# Reading a binder's interface with flavin reductase

A tyrosine on a strand of flavin reductase from Caldimonas brevitalea marks this site, along with a glycine-rich stretch nearby. A 68-residue minibinder meets the site with two helices and the long loop between them. All structures and binding effects here are computed, not measured, and may be mistaken.

Target: MNEMLETIEERAEYVPCVDADRFRAAMRKVVSAVHIITTGGPAGRAGFTASAVTALSDQPASLLVCMNRRTATAGLFLANAQFCVNTLCAGDGALADEFGGKGGAGGRNLTGPRWREGWRGLPALQAAAIAHHCLLVKALEYGTHYLLIGRVVDIDGDPADAMLAYINRRYESIDLAGS

Starting binder: RLEFLRRQAERYRDLAENGEAVPNGDFWWDDEDSGSSSSSYPFSDEERAYLRRVADLFIAAVRRLEAQ

The two are predicted to dock like this:
Amino acid sequence: MNEMLETIEERAEYVPCVDADRFRAAMRKVVSAVHIITTGGPAGRAGFTASAVTALSDQPASLLVCMNRRTATAGLFLANAQFCVNTLCAGDGALADEFGGKGGAGGRNLTGPRWREGWRGLPALQAAAIAHHCLLVKALEYGTHYLLIGRVVDIDGDPADAMLAYINRRYESIDLAGS
Amino acid sequence: RLEFLRRQAERYRDLAENGEAVPNGDFWWDDEDSGSSSSSYPFSDEERAYLRRVADLFIAAVRRLEAQ
Repeated sequence: MNEMLETIEERAEYVPCVDADRFRAAMRKVVSAVHIITTGGPAGRAGFTASAVTALSDQPASLLVCMNRRTATAGLFLANAQFCVNTLCAGDGALADEFGGKGGAGGRNLTGPRWREGWRGLPALQAAAIAHHCLLVKALEYGTHYLLIGRVVDIDGDPADAMLAYINRRYESIDLAGS
Repeated sequence: RLEFLRRQAERYRDLAENGEAVPNGDFWWDDEDSGSSSSSYPFSDEERAYLRRVADLFIAAVRRLEAQ
């Protein structure tokens, strides 16, 4: 066997990882922004609360979103192939709970005055501090999740004095301006 | 690609028939009991219908690519 041709994936199969409970306990110390990821299009509308969003590239402008494959609505994101990342202001913890809580159908309740029409009719949060409107350009599978790569085609949002953060099972407010 | 699309069609058909949902949110660490991350529940009939529709959309996409 030629060991110089062994892939990263082949080597990784030999090494056990930490258990999920220990991993989740460690992740509670990691602060994150809070987002609601929304989709719309021929397959229908859906949304979910996420913290696993990061800038991926600035040329082309791109985000990475991690999405659990087993939610009732995950497939709509792939079928519509477009999504909006709605980054939340401080004070919107209840909204984050609503889209992150119980039942698969909750993410499809995107009606009412809190939501507006974004790029290509995507549901966009009226009060989002930032709305990144994305075309899905690549989807990968890993572990329990899809990795969604979105090319950012437009950015808007509402000016905010403070952003919503999540750490240690609590929402926190992070000031952008002087208090 | 075609292989990815076939895999998605298969996945969503299987979820509709045999699978269980997880909560809609994705705060991996948002469980006070840290051991309940495996919580799941049966899909409703409405949710199964959505899963079947999504599977059908992927099947249609596969057929269009195979015809090229």

Each candidate carries substitutions in the parent, the best binder so far, and replaces it only if predicted to bind better.

## F4I + F27L + G35D

Would this candidate be preferred over the parent?

Prediction: No, the parent binds better. In the parent, helical F4 rests against target E141, loop residue F27 covers target T49, A50, S51 and Y166, and G35 has no steady contact. The candidate has no reliable pose, so the responsible substitution is unclear.

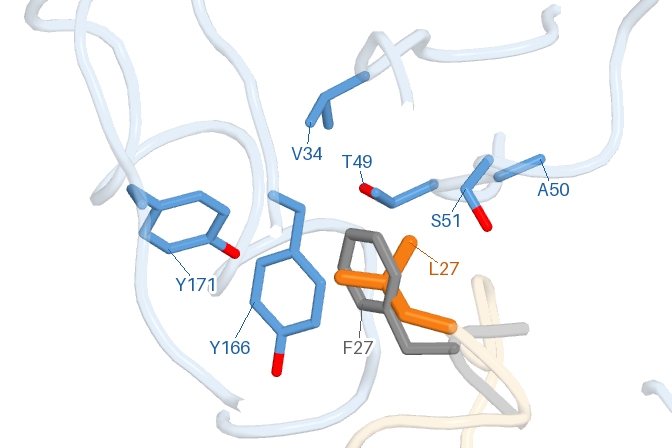
F27L near target T49, S51 and Y166, with the old side chain gray, the new one orange and target residues blue. Throughout, dashed lines are the polar contacts of just the one model drawn; the text goes by what most predictions agree on, which may be fewer bonds.

## W28P

Is W28P a weaker or stronger partner?

Prediction: Apparently neither, so the parent stays. The loop tryptophan has no steady contact, and proline only grazes target R24 and S51. Little seems at stake here in this parent.

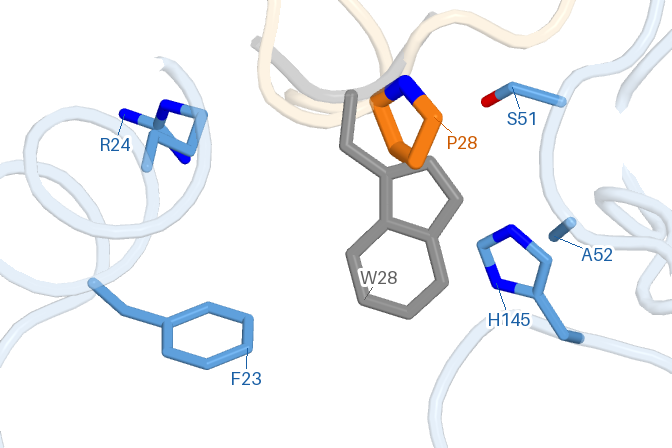
W28P near target R24, S51 and H145.

## D26I + F27S

Would this pair leave the binder binding any differently?

Prediction: Yes, more strongly; it becomes the parent. Binder D26 hydrogen-bonds to target H145 and the T49 backbone. I26 instead pairs with the target S51 backbone and packs against T49, Y166 and Y171. Binder S27 gives up the phenyl ring's broad contact but hydrogen-bonds to target S51 and still touches Y166. Isoleucine plausibly suits the aromatic surface, though neither substitution is tested alone.

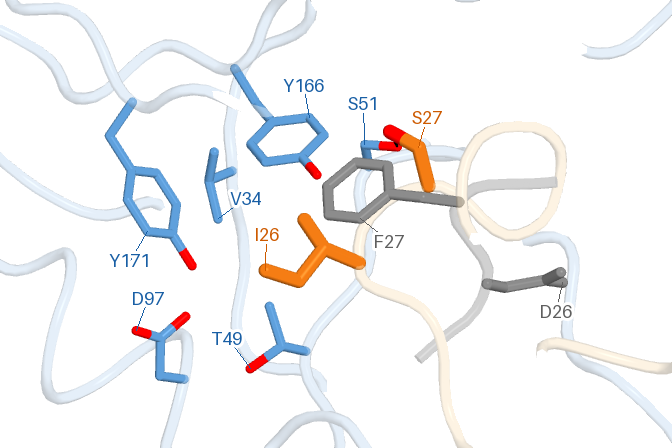
D26I + F27S near target S51, Y166 and Y171, with the old binder laid onto the new pose.

## V22L

Does V22L enhance binding?

Prediction: No, it reduces binding sharply. Loop residue V22 pairs with the target R70 backbone and packs against R70 and T71. With leucine, no dependable pose emerges. Valine's compact, branched shape may help set this stretch of backbone.

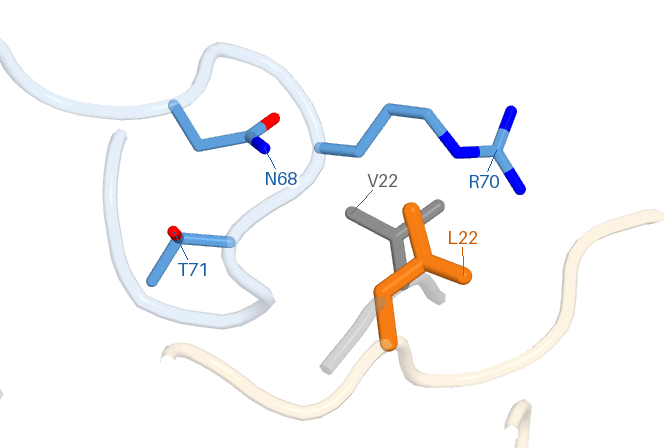
V22L near target R70 and T71.

## S40G

Does S40G leave binding intact?

Prediction: No, it impairs binding. Binder S40 only brushes target R70, yet the glycine candidate's placement is uncertain. Contacts do not explain this; added loop flexibility might.

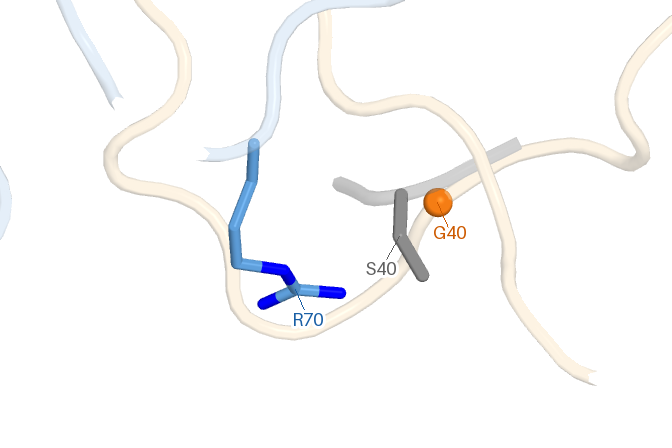
S40G near target R70.

## A21L

Is binding worse or better with A21L?

Prediction: Much worse. The loop alanine scarcely reaches target R70, and leucine yields no trustworthy pose. Crowding is possible, but the contacts do not establish it.

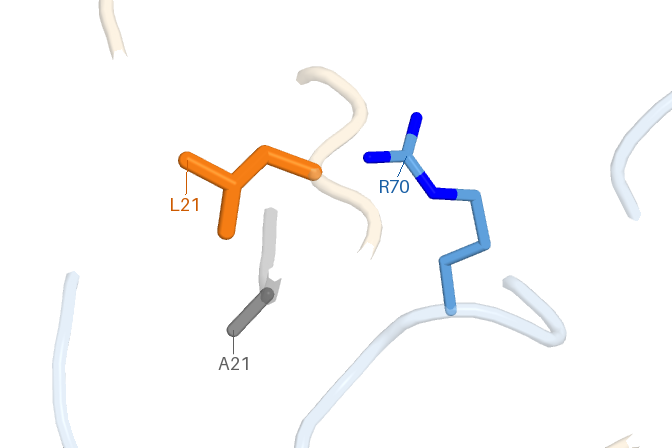
A21L near target R70, with the candidate laid onto the parent's pose.

## Y12I + D30E + F43W

Would this candidate be favored over the parent?

Prediction: No, the parent binds far better. Helical Y12 hydrogen-bonds to target Y146 and the R69 backbone. In the loop, D30 forms salt bridges with target R28 and R169, and F43 touches target A72. Isoleucine lacks the hydroxyl, glutamate extends the charge, and tryptophan adds bulk. Without a reliable pose, any could be responsible.

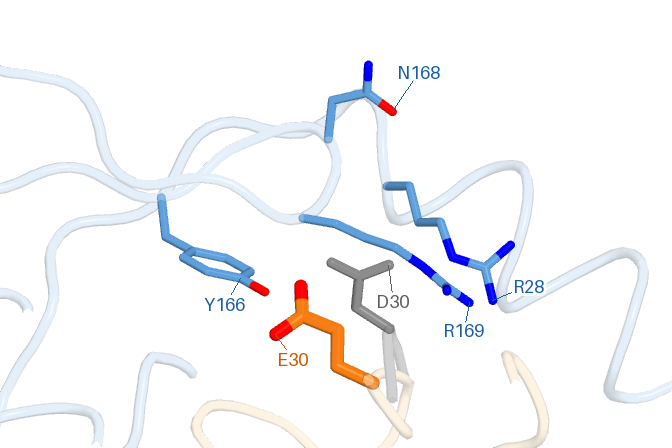
D30E near target R28, Y166 and R169.

## R11Q + Y12F + E46F

Is this candidate a weaker or stronger partner?

Prediction: Weaker, it appears, and its pose is uncertain. The substitutions remove R11's salt bridge to target E141 and the Y12 hydroxyl that can bond to target Y146. Binder E46, in the second helix, merely skims target G106. The polar losses are plausible causes, though unseparated.

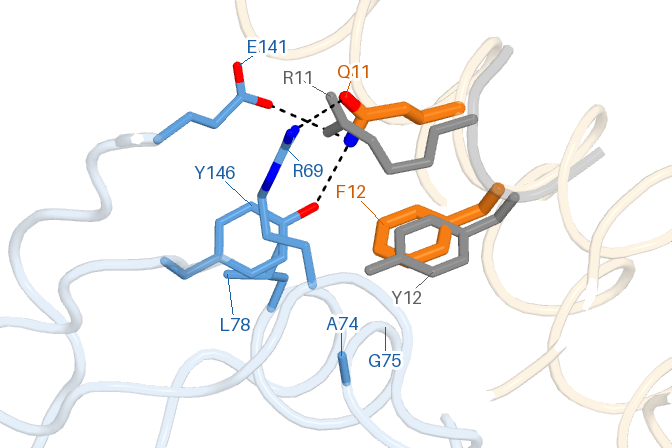
R11Q + Y12F near target R69, E141 and Y146.

## L51Q

Would L51Q change how the binder binds?

Prediction: Yes, it binds more strongly and becomes the parent. Leucine in the second helix hardly touches target A72, whereas glutamine hydrogen-bonds to its backbone. The amide probably helps by satisfying a polar group that leucine cannot. Binder A21 also gains contact with target A72, although Y12 loses its bond to target R69.

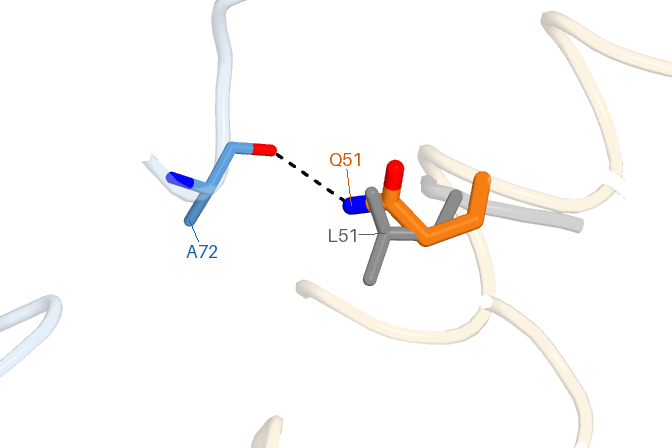
L51Q near target A72.

## D31Q + Y50A

Does this pair enhance binding?

Prediction: Yes, and it is carried forward. Helical Y50 packs against target T73 and L76; alanine keeps only L76. Loop position 31 remains marginal, grazing target arginines before and after. Binder R53 gains a hydrogen bond to the target A43 backbone, so the smaller residue may let the helix settle, but credit cannot be divided.

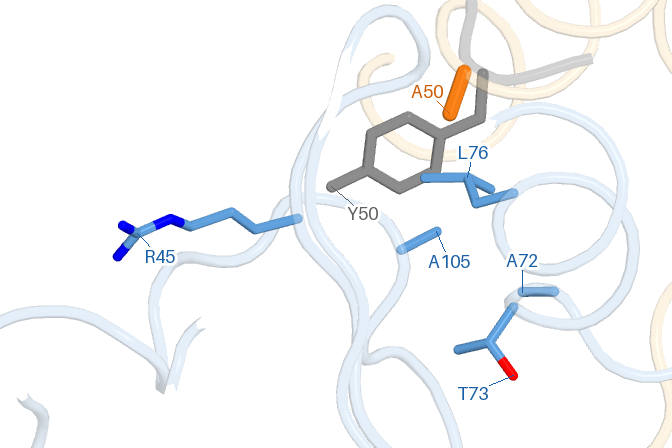
Y50A near target T73 and L76.

## R7P + S27N + E47V

Do these substitutions leave binding intact?

Prediction: No, they impair it severely. Binder P7 loses the salt bridge to target E141, N27 loses target S51 and Y166, and V47 keeps target A72 but loses A105. Proline may also distort the first helix, whose Q8 and Y12 lose hydrogen bonds. The damage is too widespread to assign.

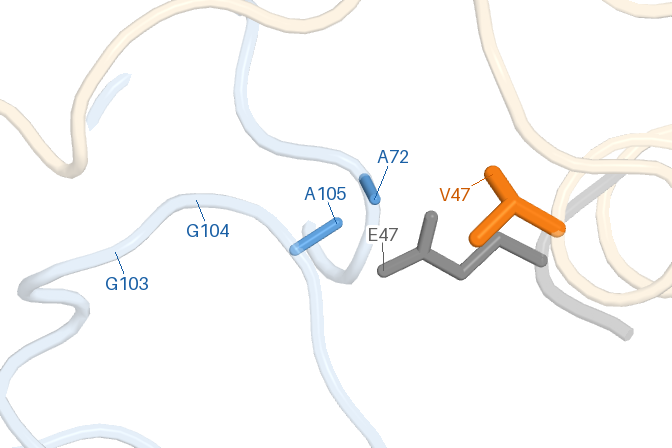
E47V near target A72 and A105.

## N24A + E32P + G35F

Is binding worse or better with these loop substitutions?

Prediction: Better, giving a new parent. Binder A24 keeps target F48 and shifts its backbone pairing from target G101 to G100, which binder G25 also engages. Previously without steady contacts, positions 32 and 35 now reach the target: proline meets Y166, and phenylalanine covers D97 and G100 through K102. Any of these gains could contribute.

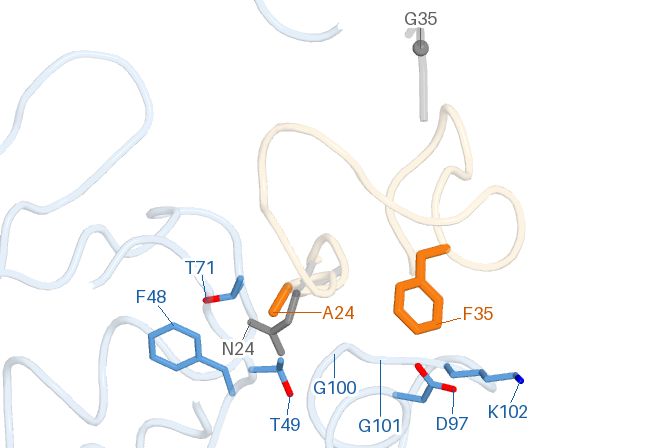
N24A + G35F near target F48, D97, G100 and K102.

## A24N

Would restoring asparagine be preferred?

Prediction: No, the parent binds better. Binder N24 adds hydrogen bonds to the target G101 and G103 backbones, but G25 loses target G100 and I26 loses target A96. This isolated reversal suggests that alanine allows a better loop position, outweighing asparagine's own bonds.

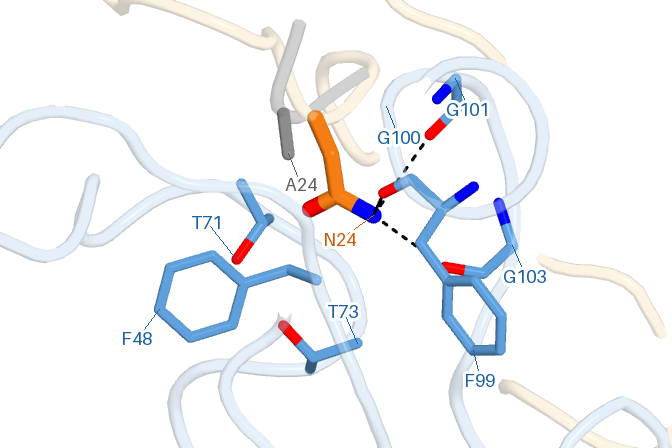
A24N near target F48, G100, G101 and G103.

## A24N + D33G

Is this candidate a weaker or stronger partner?

Prediction: Weaker, it appears. Binder N24 again bonds to target G101 and G103, now also T73, while I26 loses target V34 and A96. Glycine removes the salt bridge between loop residue D33 and target R169. Both substitutions may cost something.

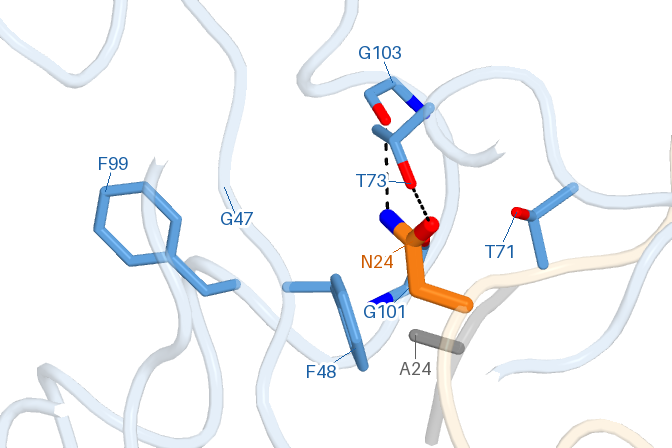
A24N near target T73, G101 and G103.

## D33G

Would D33G alone leave binding any different?

Prediction: Yes, weaker. The salt bridge to target R169 disappears, and binder A24 and G25 both lose their bonds to target G100. Lost charge, greater flexibility or both may unsettle the loop.

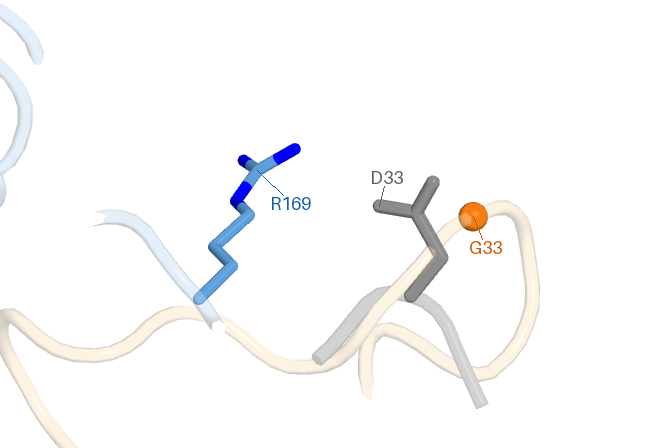
D33G near target R169.

## V22L + A24N

Does this pair enhance binding?

Prediction: No, it reduces binding. Here binder L22 keeps valine's contacts with target R70, so leucine can fit. Binder N24 again favors target G101 and G103, and G25 loses target G100. This resembles A24N alone, leaving leucine's share unclear.

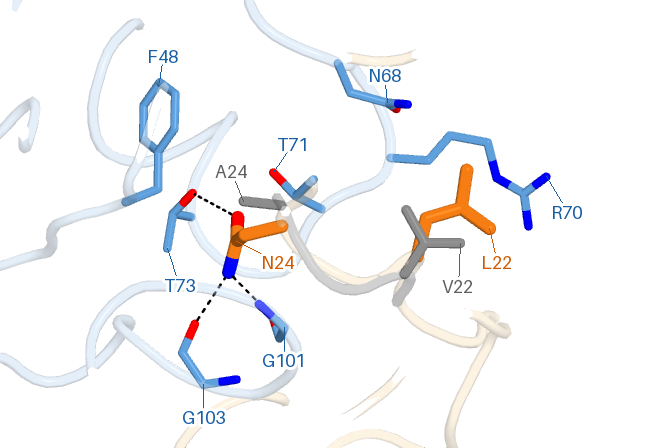
V22L + A24N near target R70, T73 and G101.

## F4W + F35L + F43M

Do these substitutions leave binding intact?

Prediction: Yes, and they improve it, so they are kept. Binder W4 has less contact with target E141 than phenylalanine does, L35 only grazes target G100 and G101, and M43 retains target A72. These changes do not explain the gain, though binder V22, P23 and Y41 pick up contacts with target T71, G101 and K102, respectively.

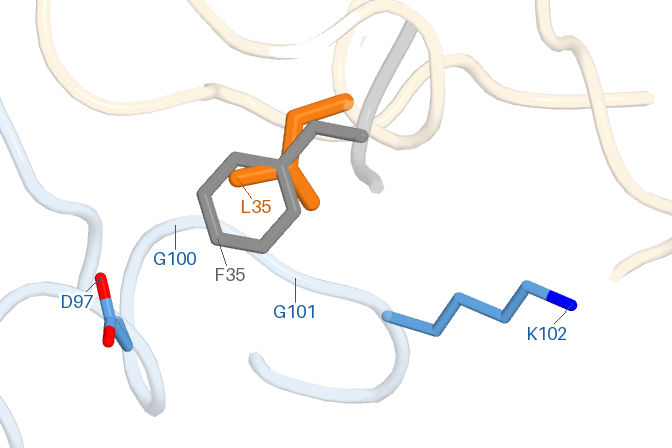
F35L near target D97, G100, G101 and K102.

## A24N + I26R

Is binding worse or better with this pair?

Prediction: Worse. Binder R26 retains packing against target T49, Y166 and Y171, loses A96, and adds a salt bridge to D97. N24 again trades backbone pairing with target G100 for G101. Since asparagine is unfavorable alone in an earlier parent, arginine's own effect remains unresolved.

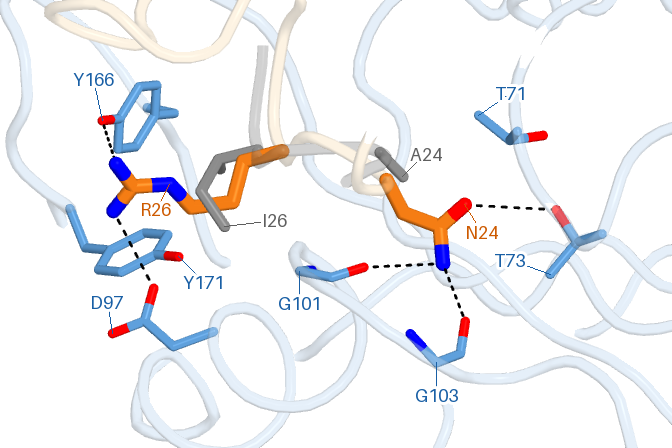
A24N + I26R near target D97, G101, Y166 and Y171.

## What this target wants

The best design carries F4W + N24A + D26I + F27S + D31Q + E32P + G35L + F43M + Y50A + L51Q. It has a confidently modelled interface and is predicted to bind far better than the start.

Final binder: RLEWLRRQAERYRDLAENGEAVPAGISWWDQPDSLSSSSSYPMSDEERAAQRRVADLFIAAVRRLEAQ

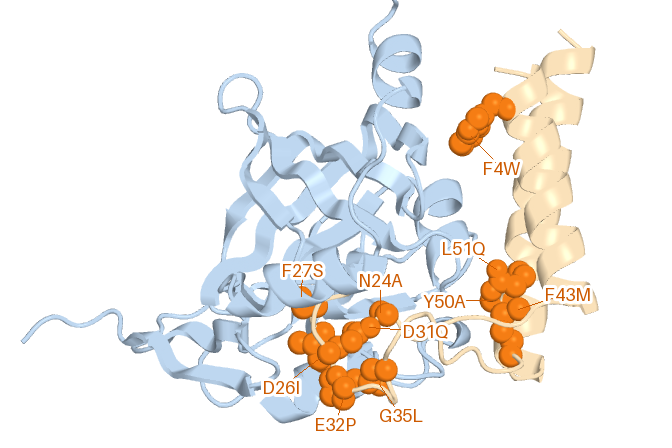
The final complex, with the target pale blue, the binder pale orange and side chains differing from the start as orange spheres.

The predictions favor a loop anchored by backbone bonds: binder V22 to target R70, A24 and G25 to target G100, and I26 to target S51. They favor small side chains at binder positions 21 and 24, with hydrophobic I26 and small, polar S27 beside target Y166. Binder D30 pairs with target R28 and R169, and aspartate is preferred to glycine at binder position 33. W28 and W29 also pack against the target in the final model.

On the binder's helices, the favored design keeps R11 and Y12 facing target E141 and Y146, an amide at 51 for the target A72 backbone, and nonpolar A50, V54, L57 and F58 around target L76, L78, A79 and A43. The predictions disfavor leucine at binder positions 21 and 22, asparagine at 24, and glycine at 33 or 40, even when a replacement offers extra hydrogen bonds or removes only a faint contact.